Mutations in a nanobody directed at a Bacteroides F5/8 type C domain protein

A glutamate at the end of a strand, followed directly by two loop lysines, marks this site on the target, an F5/8 type C domain protein from Bacteroides. Every structure here is computed, and every statement about binding rests on prediction, not measurement.

Target sequence: MKKYTRTYTYQAAHVGNESNGTRWMAAVTDSSPYITVDLKEMRNVGECQFYFTKPTEGHTWRLEKSVDGKHWQACAEEKKLQARSPHVAVGIGEARYLRLHILRGDAGLWEWKIYE

Starting nanobody, numbered sequentially along the chain: QVQLQESGGGSVQAGGSLRLSCVASGSNFIVVIMDWYRQAPGKQRELVAGIFLRGNTFYGDFVKGRFTISRDNAKNTVYLQMDSLKPEDTAVYYCAARVRYTPFDSDDYWGHGTQVTVSS

Backbone model:
Amino acid sequence: MKKYTRTYTYQAAHVGNESNGTRWMAAVTDSSPYITVDLKEMRNVGECQFYFTKPTEGHTWRLEKSVDGKHWQACAEEKKLQARSPHVAVGIGEARYLRLHILRGDAGLWEWKIYE
Amino acid sequence: QVQLQESGGGSVQAGGSLRLSCVASGSNFIVVIMDWYRQAPGKQRELVAGIFLRGNTFYGDFVKGRFTISRDNAKNTVYLQMDSLKPEDTAVYYCAARVRYTPFDSDDYWGHGTQVTVSS
């Protein structure tokens, strides 16, 4: 089985959001922040780890996946406000694109680790 | 439902060693994070060490290389090897786990704690 470990540089998903290669942060006015990662090819994703810049107040989130970057399917969630970092998603499956929506908590991310 | 059972606590002299164990039991879950916390009387609970599903580890600053966390995924068991123990390590040690039942459902569990006492 092929193993895959990757840290991704973050891209702003909304106007006013920032990504600079060390972190991603949503603008303070963004009420629906998300970040998208292109894995560049189809991969069987087993685990994601999210390292938030301000973890202590906790976060809830939804992870979506896509093969074409246009049609999205929810594949993991954190519904309870969790402060323990990193946050972990498992059982994601086949995807080329991943999209993380920050539903509650400070929308800033140091690192997103992705494993097959 | 998951249950966490700690063992291995006890009394030792300063400079001694103890090995704590935590077993997660139940069915149809994945332990994504397993942590050891400690709490001394009158103090706040503090993270000692953690280990993730992929095996990467995390240690509180006060550990300074004296403790090592490891796991046996086949047994759903996590170990804390504590060496060079000091009287200030005296505390109740708690196992905690974040588990996932599905990609959409997670929960946190805590053990009842095990006493570690280090005398000079």

That glutamate, target Glu78, initially pairs with Arg98 and Arg100 of the binder's CDR3 loop. CDR1 lies against target Arg84 and Val88, and CDR2 reaches target Glu47, Pro86 and Tyr115. Each trial mutates the incumbent, the best binder so far, and is judged against it.

Trial 1 combines Leu53Trp and Arg98Leu. Leu53 grazes target Glu47 and Val90, while Arg98 pairs with target Glu78 and rests against Gln82. With both in place, predicted binding falls. Trp53 finds no lasting partner, and Leu98 lies against target Arg84. The lost salt bridge or the bulky tryptophan could be responsible.

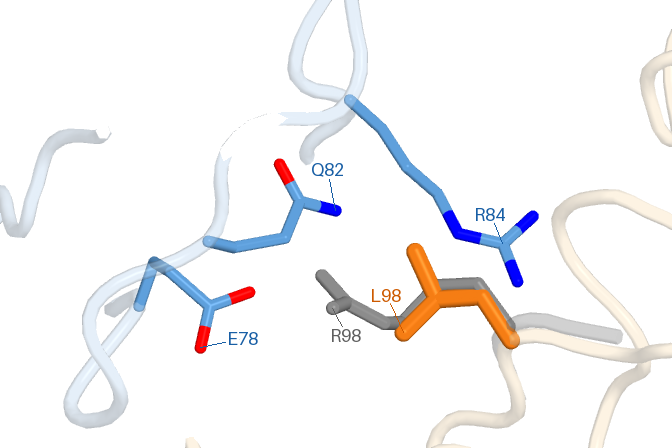
Arg98Leu, with the old side chain gray, the new one orange, and target Glu78, Gln82 and Arg84 blue. Dashes in these pictures mark polar contacts in a single prediction; a bond that most other predictions lack is treated as absent in the text.

Trial 2 makes Phe52Glu and Arg54Asn. Phe52 covers target Pro86, while Arg54 lies along target Glu47 and Tyr115 and hydrogen-bonds to the Glu116 backbone. Predicted target engagement is greatly reduced. No reliable binding mode emerges. A carboxylate beside nonpolar proline may be costly, as may the shorter reach of asparagine.

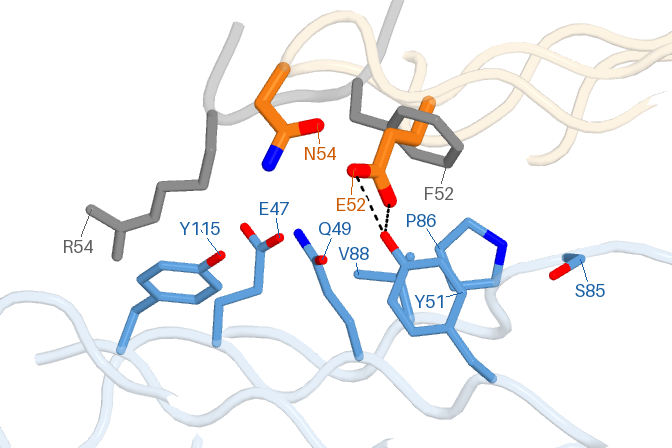
Phe52Glu and Arg54Asn near target Glu47, Pro86 and Tyr115.

Trial 3 introduces Phe52Leu and Arg98Ala, replacing the ring on target Pro86 and an arginine paired with target Glu78. The combination is predicted to be favorable and becomes the incumbent. Leu52 still meets target Pro86, Ala98 touches target Arg84, and binder Phe104 gains a backbone hydrogen bond to target Lys79. The Arg98 salt bridge thus appears dispensable, and smaller side chains may let the loops settle better.

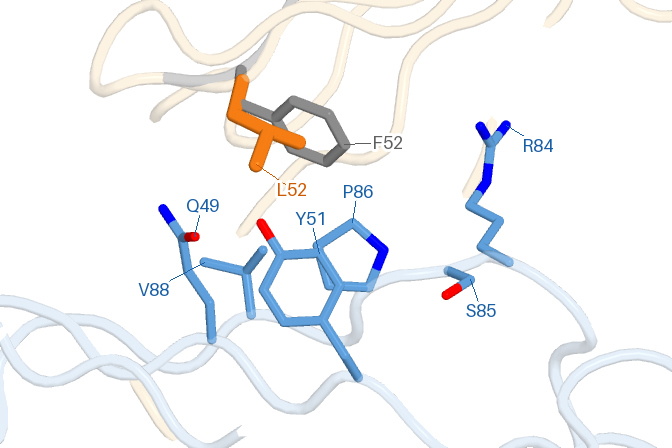
Phe52Leu near target Gln49, Tyr51, Pro86 and Val88.

Trial 4 pairs Met34Phe with Arg54Met. Met34 has no persistent target contact, whereas Arg54 now adds a salt bridge with target Glu47 to its earlier contacts. By prediction, this variant may well bind more tightly than the incumbent, and it is carried forward. Phe34 stays off the target. Met54 gives up the polar bonds but still lies along target Glu47 and Tyr115. Binder Val32 now reaches target Val90, and binder Ser106 gains a backbone hydrogen bond to target Lys80, suggesting a subtle repositioning that either mutation could cause.

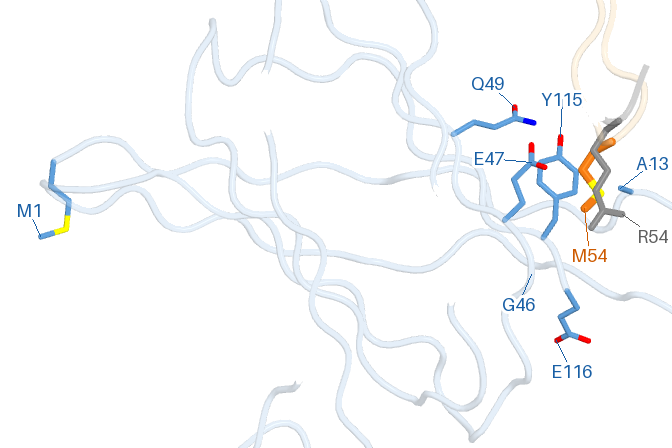
Arg54Met near target Glu47, Tyr115 and Glu116.

Trial 5 makes Met54Arg and Arg100Tyr. Met54 contacts target Glu47 and Tyr115. Arg100 pairs with target Glu78, hydrogen-bonds to the Glu77 and Val88 backbones, and leans on Val90. With these mutations, predicted binding weakens sharply. Arg54 recovers its polar bonds, but Tyr100 retains only target Val88 and Val90, and binder Asp105 loses its salt bridge to target Lys79. These losses point toward position 100.

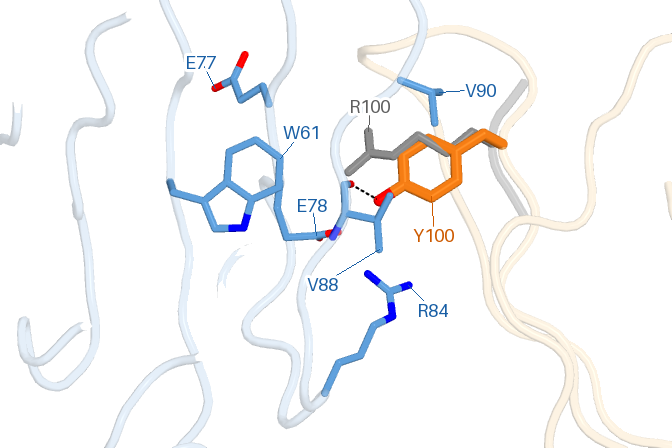
Arg100Tyr near target Glu77, Glu78, Val88 and Val90.

Trial 6 combines Asn56His and Phe104Tyr. Asn56 hydrogen-bonds to target Gln49 and Tyr115, and Phe104 lies across the target strand from Ala74 to Glu77. Relative to the incumbent, the pair seems to strongly disfavor the modelled complex. The binder cannot be placed with confidence, so either the larger histidine or the added hydroxyl may be at fault.

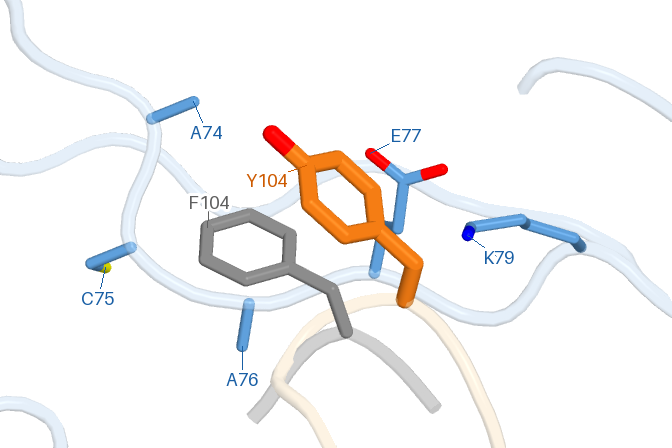
Phe104Tyr, overlaid on the earlier design's pose, near target Ala74 to Glu77.

Trial 7 applies Arg100Tyr alone, replacing the arginine held by target Glu78 and the nearby backbone. With tyrosine in place, computed binding falls steeply. The bonds to target Glu77 and Glu78 again disappear, as does the bridge from binder Asp105 to target Lys79. This mutation suffices for a loss like that in trial 5, probably because a neutral phenol cannot reproduce arginine's charge and hydrogen bonding.

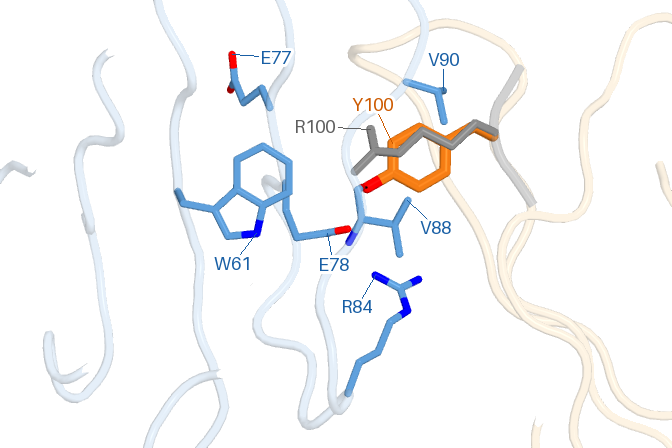
Arg100Tyr near target Trp61, Glu77, Glu78 and Val88.

Trial 8 makes Phe104Asp, removing the ring that covers target Ala74 to Glu77. The predicted effect is a large reduction in target engagement. No dependable pose remains. A short, charged side chain presumably cannot cover this stretch of strand and is costly to strip of water.

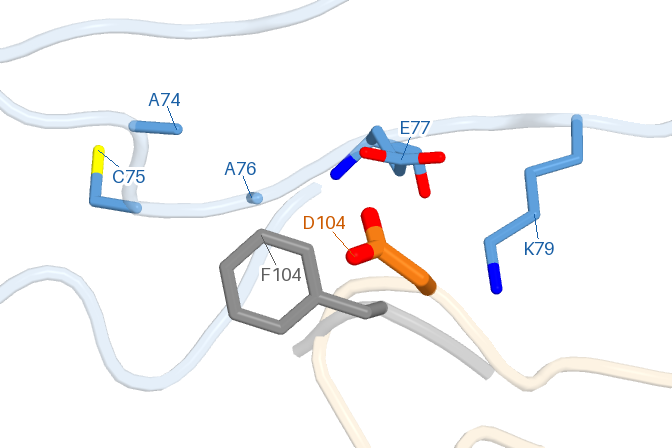
Phe104Asp, overlaid on the earlier design's pose, near target Ala74 to Glu77.

Trial 9 introduces Asn56Lys and Asp105Ile. Asn56 bonds to target Gln49 and Tyr115, and Asp105 pairs with target Lys79. The combination is computed to be highly unfavorable, and the binder's placement becomes uncertain. Isoleucine cannot form the salt bridge, and lysine may be repelled by nearby target Lys113.

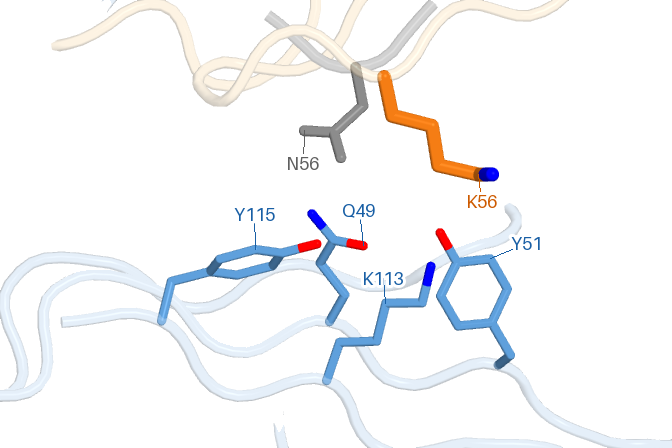
Asn56Lys near target Gln49, Lys113 and Tyr115.

Trial 10 makes Val31Ile at a CDR1 position with no stable target contact. Taken alone, the variant is expected to bind about as tightly as the incumbent, which is retained. Ile31 also stays clear of the target, so the extra carbon probably has little to act on.

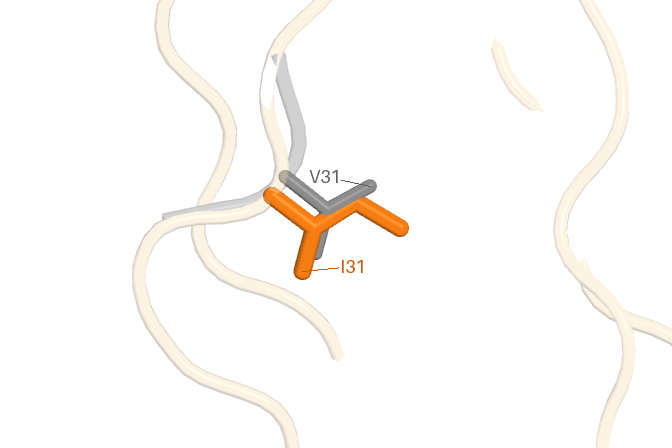
Val31Ile, with no target residue close enough to draw.

Trial 11 makes Asp108Glu. In the incumbent, Asp108 hydrogen-bonds to target Gln82 and forms a salt bridge with target Arg84. With this mutation, predicted binding improves, and the variant becomes the incumbent. Glu108 keeps the negative charge yet only brushes those residues, so the contacts do not explain the gain.

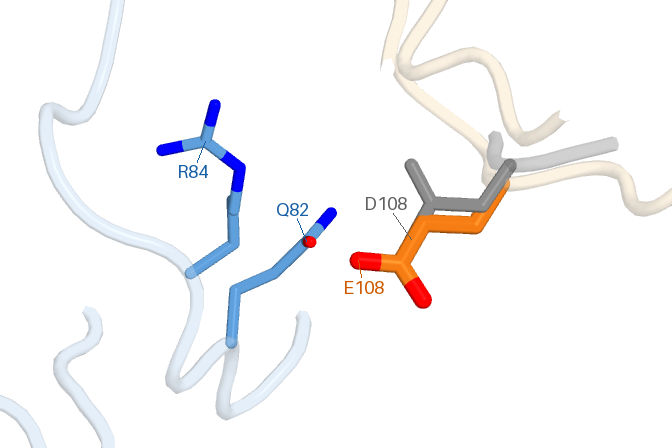
Asp108Glu near target Gln82 and Arg84.

Trial 12 combines Asp35Ser and Pro103Asp. Asp35 pairs with target Arg84, while Pro103 sits against target Ala76 and Gly91 and shares a main-chain hydrogen bond with Glu77. Relative to the incumbent, the pair seems to heavily disfavor complex formation in the prediction. No clear arrangement is found. Losing the salt bridge or proline's restraint on the loop could each account for this.

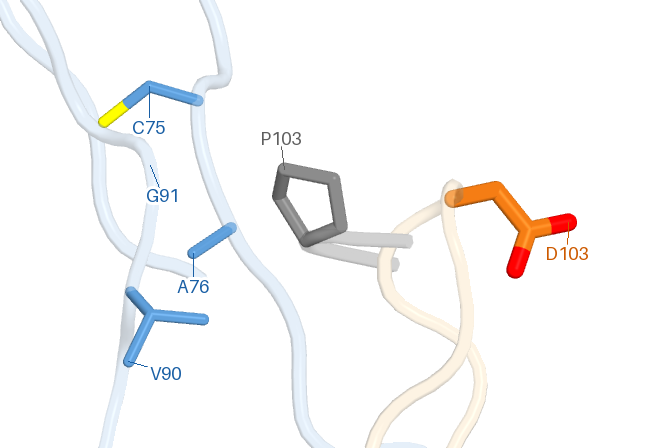
Pro103Asp, overlaid on the earlier design's pose, near target Ala76 and Gly91.

Trial 13 makes Pro103Tyr and Asp107Gln, replacing the proline against target Ala76 and Gly91 and the aspartate paired with target Lys80. With both in place, modelled binding drops far below the incumbent's, and the pose is unresolved. Tyrosine may be too large for the proline's niche, and neutral glutamine cannot keep the salt bridge.

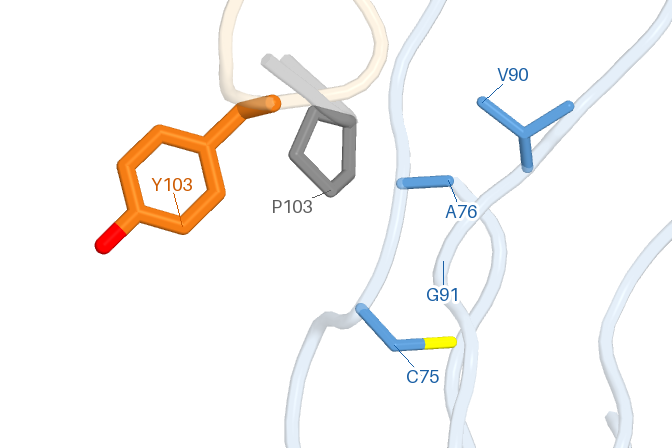
Pro103Tyr, overlaid on the earlier design's pose, near target Ala76 and Gly91.

Trial 14 pairs Asp35Trp with Asn56Gln. Asp35 bridges to target Arg84, and Asn56 bonds to target Gln49 and Tyr115. Predicted target engagement is reduced. Trp35 rests on target Arg84 without charge pairing, and Gln56 keeps only the bond to target Tyr115. Binder Ile33 gains target Pro86, but binder Phe58 leaves target Tyr51 and Pro86, and binder Pro103 leaves target Gly91. The larger side chains may push the interface out of alignment.

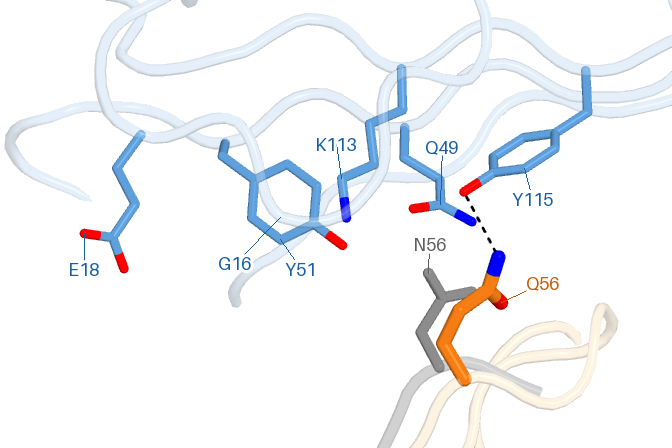
Asn56Gln near target Gln49, Tyr51 and Tyr115.

Trial 15 introduces Leu52Trp and Arg100Val. Leu52 fits against target Gln49 and Pro86, and Arg100 holds the network around target Glu78. The prediction is strongly unfavorable, with no trustworthy pose. Valine cannot supply arginine's polar bonds, and tryptophan may crowd the CDR2 contact.

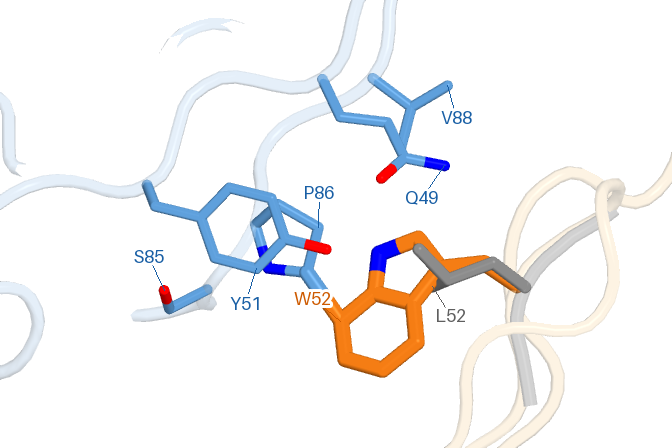
Leu52Trp near target Gln49, Tyr51 and Pro86.

Trial 16 makes Leu52Phe, restoring the starting residue where leucine meets target Gln49 and Pro86. Taken alone, the reversion is predicted to bind far less tightly than the incumbent. Phe52 additionally reaches target Val88, but binder Asn56, Phe58 and Pro103 lose their links to target Tyr115, Tyr51 and Gly91, respectively. The ring probably displaces its neighbors, which supports a role for leucine in the gain of trial 3.

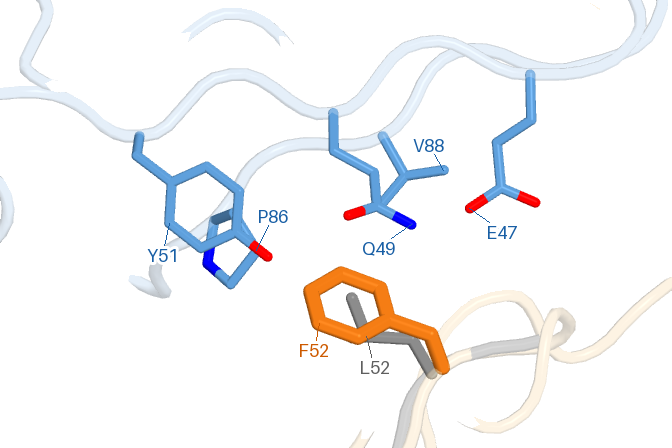
Leu52Phe near target Gln49, Pro86 and Val88.

Trial 17 combines Arg100Gln and Phe104Trp, changing the partner of target Glu78 and the ring over target Ala74 to Glu77. With both, computed binding weakens greatly, and no convincing complex forms. Glutamine lacks arginine's charge and reach, and tryptophan may overfill the strand surface, though the trial does not separate these effects.

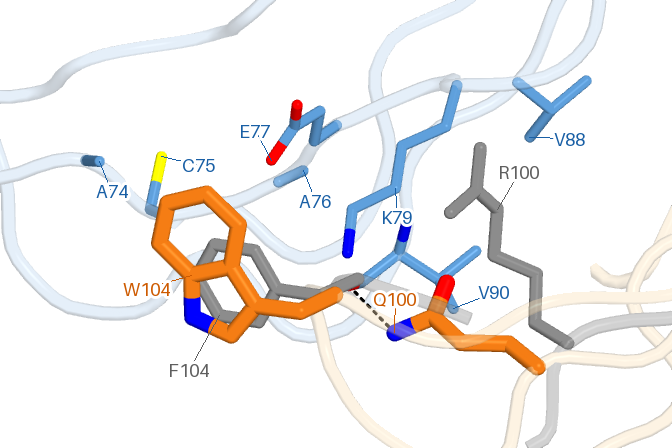
Arg100Gln and Phe104Trp near target Ala74 to Glu77, Val88 and Val90.

The best design overall comes from trial 11. It carries Met34Phe, Phe52Leu, Arg54Met, Arg98Ala and Asp108Glu, has a confidently modelled interface, and is predicted to bind far better than the starting nanobody.

Final sequence: QVQLQESGGGSVQAGGSLRLSCVASGSNFIVVIFDWYRQAPGKQRELVAGILLMGNTFYGDFVKGRFTISRDNAKNTVYLQMDSLKPEDTAVYYCAAAVRYTPFDSDEYWGHGTQVTVSS

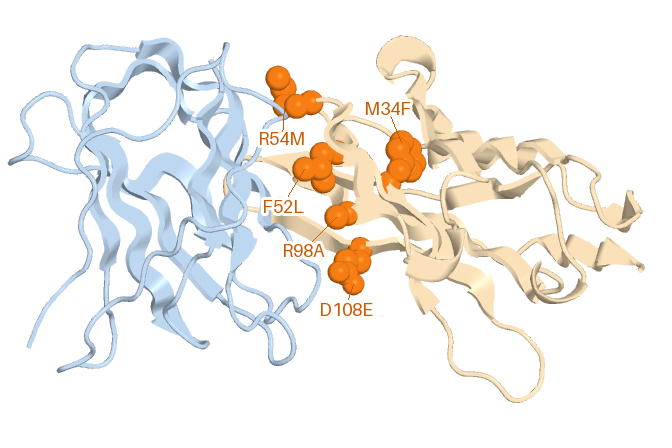
The final complex, with the target pale blue, the binder pale orange, and side chains that differ from the start as orange spheres.

For this target, the predictions favor a CDR3 with arginine at 100, engaging target Glu78 and the adjacent backbone, and phenylalanine at 104, covering target Ala74 to Glu77. In CDR2 they favor a moderately sized aliphatic residue at 52, leucine, against target Gln49 and Pro86. Tyrosine at 100, aspartate at 104 and phenylalanine at 52 each cause a large predicted loss alone.

Paired mutations give less direct support for keeping binder Pro103, the short amide of binder Asn56, and the binder aspartates at 35, 105 and 107 that face target Arg84, Lys79 and Lys80. Phenylalanine at 34, methionine at 54 and alanine at 98 belong to favored combinations, while glutamate at 108 helps alone for no evident reason. The predictions generally discourage extra bulk at the close-fitting positions and charge against the nonpolar patches. They do not reward every salt bridge, since designs improve while giving up those at binder positions 54, 98 and 108.